# Fitting a nanobody to a UPF0235 protein

A histidine sits in a surface loop of the UPF0235 protein DCY98_01505, from unclassified Nitrospinota, with two glycines before it and a lysine after. This loop and the neighbouring strands formed the site for a designed 112-residue nanobody.

Target sequence: MVLNLKEDKNGVVFTVKVQPRSSKNEICGIYGDAVKIKLTSPPVEGEANESLINFLSKSLNICKGQIEIIGGHKSKNKLIKMRGVKRERIEECLKQ

Starting nanobody: EVQLVESGGGLVQAGGSLRLSCVASGITLSGSLNAWYRQPPGNERDWVATIDDVRTKYADSVKGRFTVSRDNAKNTLYLQMNSLEPEDTATYYCWDVDNSIWGQGTLVTVSS

The predicted pose of the binder on its target:
């Protein structure tokens, strides 16, 4: 499956599938049309969302203010918008 | 069979309005993450709007002009498009993210 990632001049939009209550935070790769991410946080909306933003900020070495959850706030499937990020940056992190 | 079917596209003059519909079969839109995307001629699909049980979000290029909504009784997602511009010309697709289902698209052409 190909990642549903859209890049414009200001950043990227893509889907993340979150697996909470994992043993570690981890980018697991492409799962369907989304990036699968394991988080240690419980599945409580605020904690999972904050943990996701923190993890992405550290993984991509970008500021938290560049990351927005634009849909799926109560869902394990989340649509993420990142400002100032290129498609290649996301794809490089997935190849690890 | 599971499917999403868009309708309501057509030719409209700049400044005009259209309302797009996306009727779901075989899945329930309520409680799901839904989105509208559009594909301008010769380009990739662009995110337009997102709706879930919590809130709606819009791309900067459409804020204030487009409104996403859904009617749970009709199992239908809507996109109200006002103050249309030629740059809004595209094939518009609805997407149910949780079920990974795309519609077939409806063409919107905005003329000067």
């Amino acid at each position: 499956m190909v990642l549903n990632l859209k890049e414009d001049k200001n950043g990227v939009v893509f889907t993340v599938k979150v697996q909470p209550r994992s043993s570690k935070n981890e980018i697991c790769g492409i799962y369907g049309d989304a990036v699968k991410i394991k988080l240690t946080s419980p599945p409580v909306e605020g904690e999972a969302n904050e943990s996701l933003i923190n993890f992405l900020s550290k993984s991509l070495n970008i500021c938290k203010g560049q990351i927005e959850i634009i849909g799926g706030h109560k869902s394990k499937n989340k649509l993420i918008k990142m400002r100032g990020v290129k498609r290649e940056r996301i794809e490089e992190c997935l190849k690890q | 069979e599971v499917q999403l079917v868009e309708s309501g596209g057509g030719l409209v003059q700049a400044g005009g309005s259209l309302r797009l519909s996306c009727v779901a079969s075989g899945i329930t839109l309520s409680g799901s993450l839904n989105a509208w995307y559009r594909q301008p001629p010769g380009n990739e699909r662009d995110w337009v709007a997102t709706i879930d049980d919590v809130r709606t979000k819009y791309a900067d290029s459409v804020k204030g002009r487009f409104t996403v909504s859904r009617d749970n009784a009709k199992n239908t997602l809507y996109l109200q498009m006002n103050s249309l511009e030629p740059e809004d010309t595209a094939t518009y697709y609805c997407w149910d993210v949780d079920n990974s289902i795309w519609g077939q698209g409806t063409l919107v052409t905005v003329s000067s």

The structures here were predicted, and every verdict on binding was computed from them rather than measured. Residues are numbered sequentially along each chain, with no antibody numbering scheme. Each variant carried one or two substitutions in the nanobody and was compared with the incumbent, the best design up to that point.

## The edge of CDR3 and the histidine loop

S100N replaced a CDR3 serine that only grazed the target's Asp33. The modelled interaction got weaker, and the starting design remained the incumbent. Asparagine brushed the same aspartate just as lightly, so the contacts did not explain the decline.

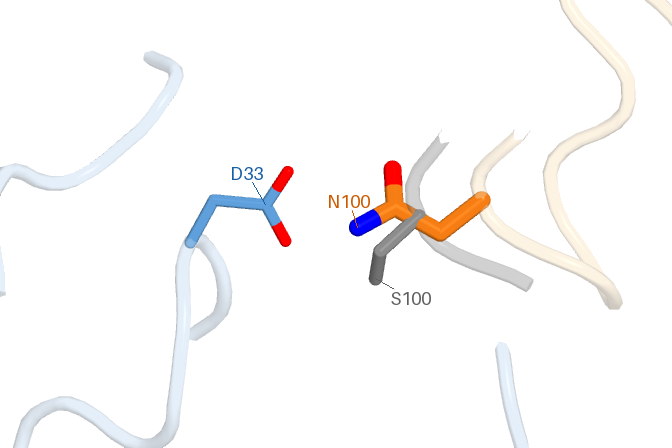
S100N beside target Asp33, with the old side chain gray, the new one orange and target residues blue. Here and below, any dashes link polar atoms that lie close in one sampled model; some don't hold up in repeat predictions, and the text doesn't count them.

D52Y put an aromatic ring in CDR2, where Asp52 had hydrogen-bonded to the backbone of target Gly72 and His73. The modelled interaction became far weaker, and the variant was dropped. The nanobody could not be placed reliably on the target. Tyrosine may be too large for a position so close to the loop's main chain.

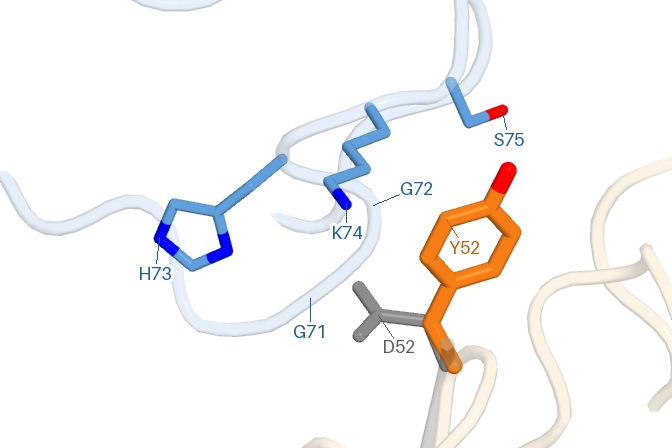
D52Y with the target stretch from Gly71 to Ser75.

V54T+S100K changed a CDR2 valine resting against target Lys74, along with the serine near target Asp33. The modelled interaction was essentially unchanged, so the incumbent stayed. Thr54, similar in shape to valine, kept the lysine contact. Lys100 formed a salt bridge with Asp33, and the binder's Trp95 reached target Leu79. The new charge pair may have been worth little at an exposed edge, or the substitutions may have offset each other.

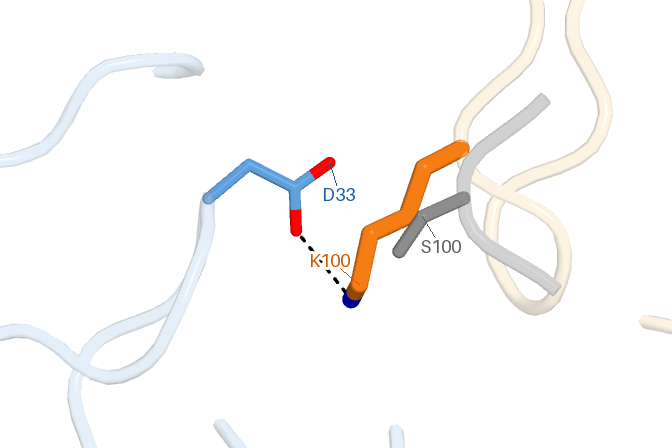
S100K with target Asp33.

D52G removed the side chain that bonded to the backbone of target Gly72 and His73. This made the modelled interaction much weaker, and Asp52 was retained. No dependable binding geometry emerged. Glycine cannot crowd anything, but it frees the main chain and may have loosened the shape of CDR2.

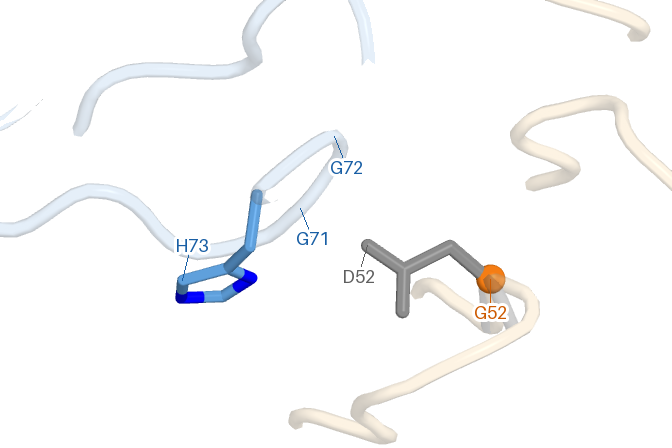
D52G laid onto the earlier design's pose, with target Gly71, Gly72 and His73.

## Along the Ile70 strand and toward Asn77

K57N shortened a CDR2 lysine that formed a salt bridge with target Glu68 and leaned on target Ile70. The modelled interaction got stronger, and this variant became the incumbent. Asn57 gave up the salt bridge but stayed against Ile70 and hydrogen-bonded to its backbone. The binder's framework also engaged: the Arg45 backbone bonded to target Asn4, while Asp60 met target Asn10 and paired with target Lys81. A short amide anchored to a strand's main chain probably seated the nanobody better than a flexible lysine had.

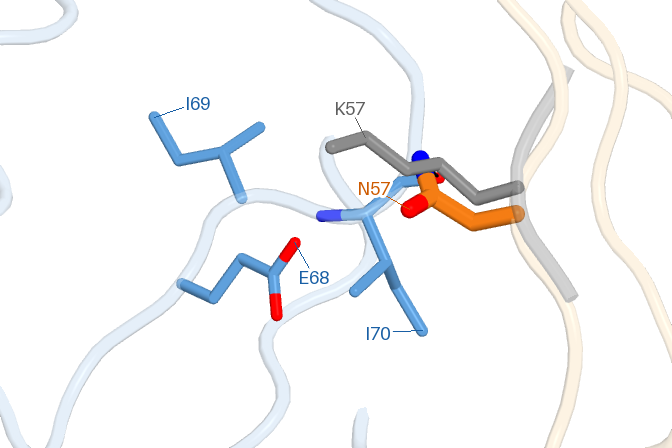
K57N with target Glu68, Ile69 and Ile70.

N57V+W95T altered that asparagine on target Ile70 and a CDR3 tryptophan, which in the incumbent lay against target Asp33. The result was a weaker modelled interaction, and neither substitution was kept. Val57 still touched Ile70, but its hydrocarbon side chain could not bond to the backbone. The much smaller Thr95 had no consistent partner. Either loss could have been responsible.

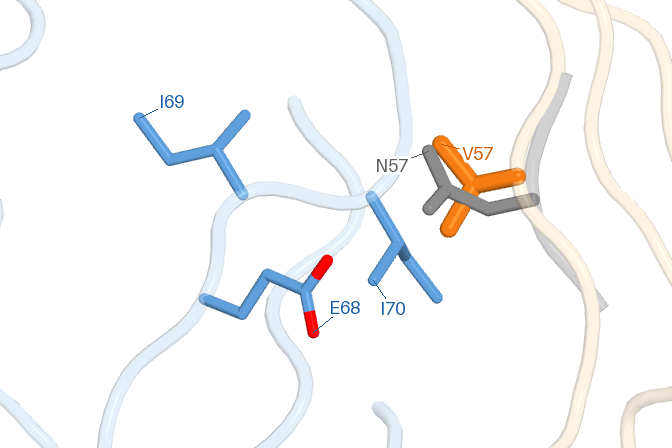
N57V with target Glu68, Ile69 and Ile70.

T50V+D52G combined two CDR2 substitutions. Thr50 had rested on target Ile70, and Asp52 had bonded to target His73 and the backbone of the Gly72–His73 segment. The modelled interaction weakened sharply, leaving the K57N design in place. The nanobody's position on the target was uncertain. Since D52G alone had done the same, this variant said little about valine at position 50.

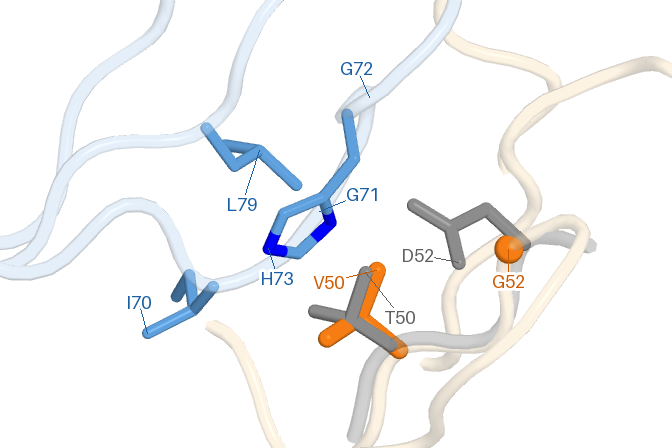
T50V+D52G laid onto the earlier design's pose, with target Ile70 through His73 and Leu79.

D98N exchanged an acid for its amide in CDR3, where Asp98 hydrogen-bonded to target Ser75 and Asn77. The modelled interaction got far weaker, and the aspartate stayed. Asn98 only skimmed those residues. Farther away, the binder's Arg45 lost its bond to target Asn4, and its Asp60 lost contact with target Asn10 and a salt bridge to target Arg83. The two side chains are nearly the same size, so the site likely needed the carboxylate, a strong hydrogen-bond acceptor at both oxygens.

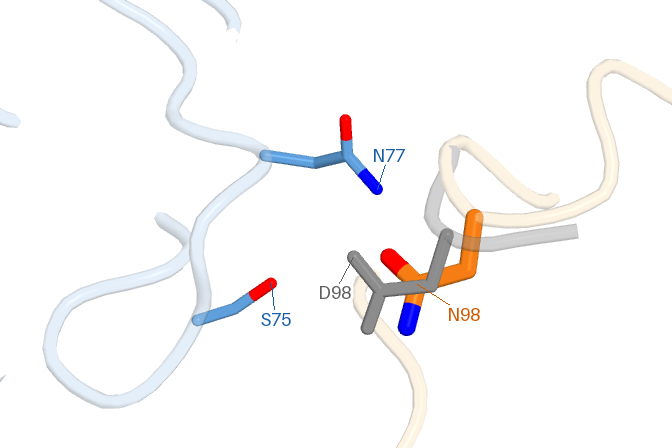
D98N with target Ser75 and Asn77.

T50V on its own swapped a hydroxyl for a methyl group on the threonine next to target Ile70. A stronger modelled interaction followed, and the new incumbent carried T50V+K57N. Val50 touched both Ile70 and target Leu79. The binder's Trp47 also reached Leu79, and its Leu33 met target Asn77. There were apparent costs: binder Asp52 and Val54 lost contacts with target His73, and binder Asp60 left target Asn10 and sat near the like-charged target Asp8. Completing a hydrophobic cluster around Ile70 and Leu79 seems to have outweighed them.

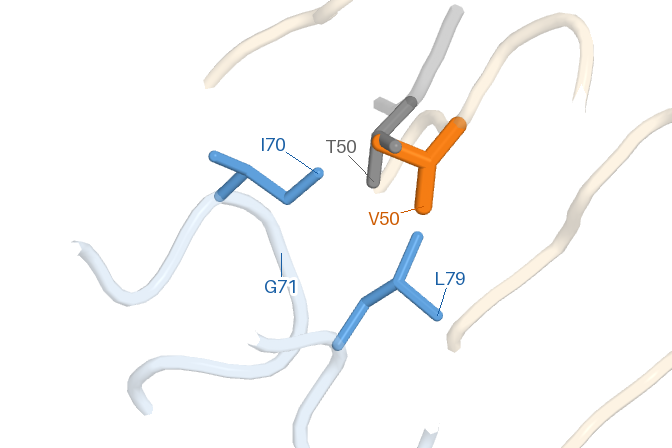
T50V with target Ile70, Gly71 and Leu79.

## The rim near Lys74 and Asn10

V54E+V97I changed CDR2's Val54, by then only glancing target Lys74, and CDR3's Val97, which lay against target Asn77. The modelled interaction strengthened, and both substitutions joined the incumbent. Glu54 ran alongside Lys74 and formed a salt bridge with it, while Ile97 kept the Asn77 contact. Binder Asp60 was no longer close to target Asp8, though binder Trp102 lost a contact with target Asp33. The charge pair was a plausible source of the gain, but this variant could not separate the two substitutions.

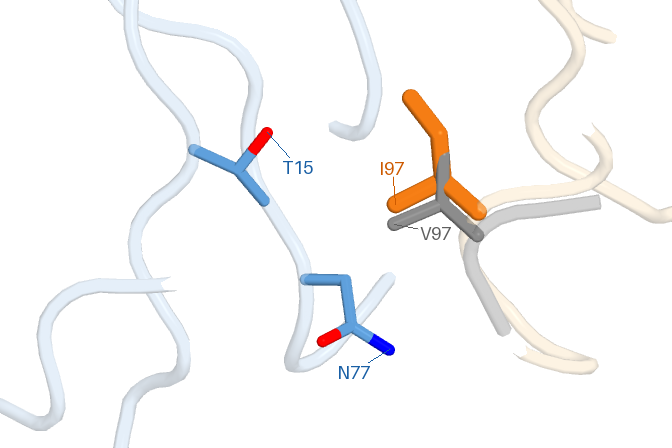
V97I with target Thr15 and Asn77.

D52M+A59Q placed longer side chains at two CDR2 positions. Asp52 had bonded to the backbone of target Gly72, and Ala59 had been in faint contact with target Asn10. The pair left the modelled interaction much weaker and was discarded. The prediction gave no trustworthy arrangement of the complex. Methionine may have fitted poorly against the polar backbone, although glutamine's share was unknown.

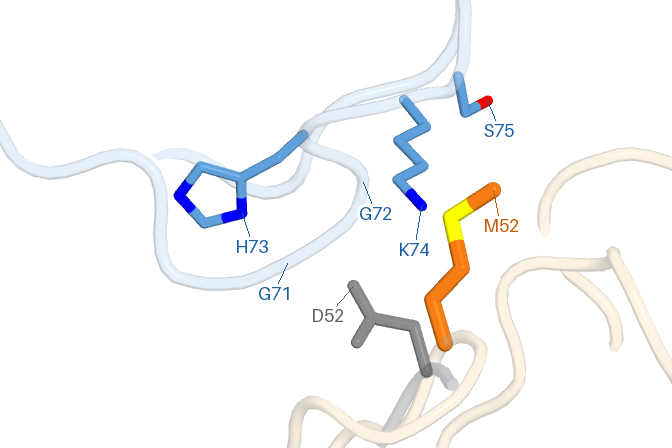
D52M with the target stretch from Gly71 to Ser75.

A59T added a branched side chain where alanine had just reached target Asn10. The modelled interaction got weaker, so Ala59 remained. Threonine found no stable partner, and the binder's Trp47 lost its contact with target Leu79. The extra bulk may have disturbed the neighbouring hydrophobic cluster.

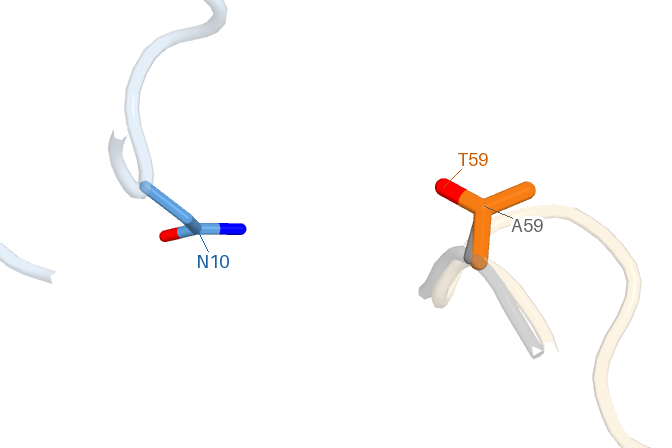
A59T with target Asn10.

E54V restored the original valine in place of the glutamate paired with target Lys74, while keeping Ile97. The reversal weakened the modelled interaction, and the incumbent held. Val54 made no lasting contact with the target. This comparison isolated position 54 and showed that glutamate contributed, probably through its reach and complementary charge. It left the separate value of Ile97 unsettled.

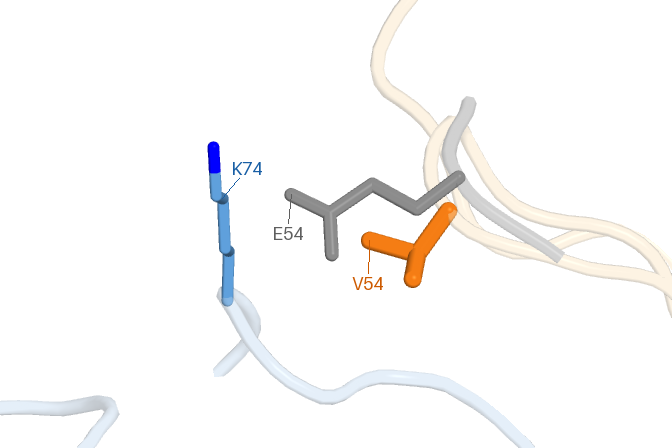
E54V with target Lys74.

## The loop from Gly72 to Asn77

D98Y introduced a large ring at the aspartate that bonded to target Ser75 and Asn77. The modelled interaction became far weaker, and the substitution was not kept. Tyr98 touched both residues but hydrogen-bonded only to Ser75. The binder's Ser100 gained a bond to target Asp33, and its Trp102 met target Asn4. However, binder Arg45, Asp46 and Ile97 lost their respective links to target Asn4, Lys6 and Asn77. As with asparagine, removing the carboxylate seemed to shift the whole nanobody, and added surface contact did not compensate.

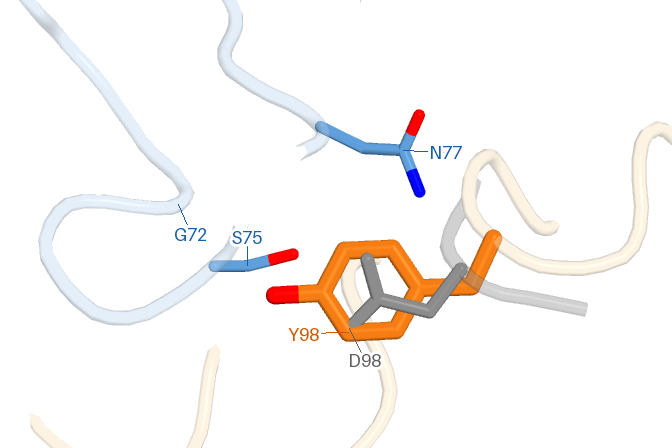
D98Y with target Gly72, Ser75 and Asn77.

D52L replaced the aspartate bonded to the target's Gly72 backbone with a similarly branched but nonpolar residue. Here the modelled interaction got much weaker, and the incumbent was unchanged. No convincing docked position was found. Leucine probably pressed a somewhat bulkier, greasy surface against backbone groups that prefer water or a polar partner.

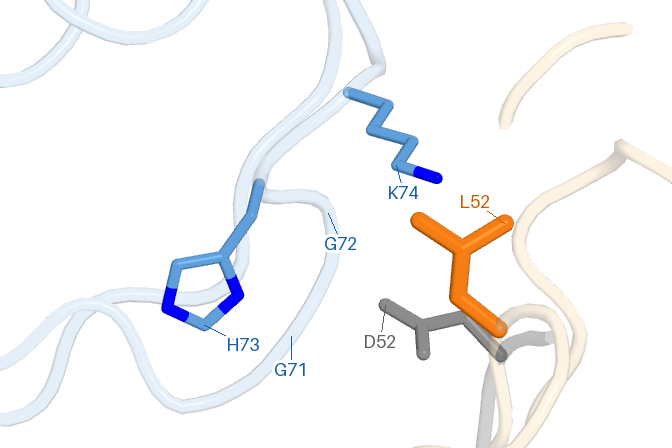
D52L with target Gly71 through Lys74.

D52S put a small hydroxyl-bearing side chain in place of the same aspartate at target Gly72. The modelled interaction stayed about level, which was not enough to displace the incumbent. Ser52 held no persistent target contact, and binder Val50 lost its contact with target Ile70. The aspartate's charge and backbone bond were therefore apparently dispensable. Taken together, the variants at position 52 suggested a need for a small polar side chain, which neither crowds the loop nor leaves CDR2 as flexible as glycine does.

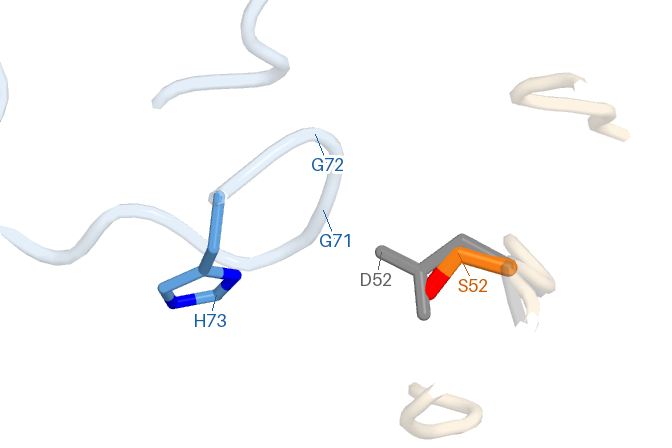
D52S with target Gly71, Gly72 and His73.

## The assembled interface

The best design overall carried T50V+V54E+K57N+V97I. Its modelled interaction was far stronger than that of the starting nanobody, and its interface was predicted with confidence.

Final nanobody: EVQLVESGGGLVQAGGSLRLSCVASGITLSGSLNAWYRQPPGNERDWVAVIDDERTNYADSVKGRFTVSRDNAKNTLYLQMNSLEPEDTATYYCWDIDNSIWGQGTLVTVSS

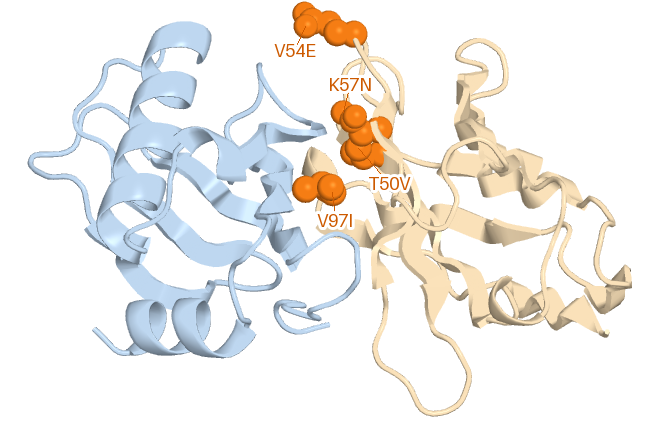
The whole final complex, with the target pale blue, the binder pale orange and the side chains that differ from the start shown as orange spheres.

## What the predictions favor at this site

The predictions favor a hydrophobic centre with precisely placed polar groups around it. The binder's Trp47 and Val50 covered target Ile70 and Leu79, and valine suited that patch better than threonine. Beside it, a short amide at binder position 57, bonded to the Ile70 backbone, was preferred to a lysine reaching for target Glu68.

Along the target's histidine loop, the models favor aspartate at binder position 98 for Ser75 and Asn77, glutamate at 54 for Lys74, and a small polar residue, aspartate or serine, at 52. Other binder contacts were present but not tested individually: Leu33 on target Gly71 and Gly72, Arg55 on target His73, Trp95 on target Asp33, and Ile97 on target Asn77. The same applies to the framework salt bridges from Glu44, Asp46 and Asp60 to target Arg87, Lys6 and Lys81, respectively.

The substitutions most worth avoiding, by prediction, are bulky or nonpolar residues or glycine at binder position 52, and asparagine or tyrosine at 98. Threonine at 59 and asparagine at 100 carried smaller penalties. An added salt bridge did not guarantee a predicted gain: the one to target Lys74 appeared to help, while the variant that formed one with target Asp33 only broke even.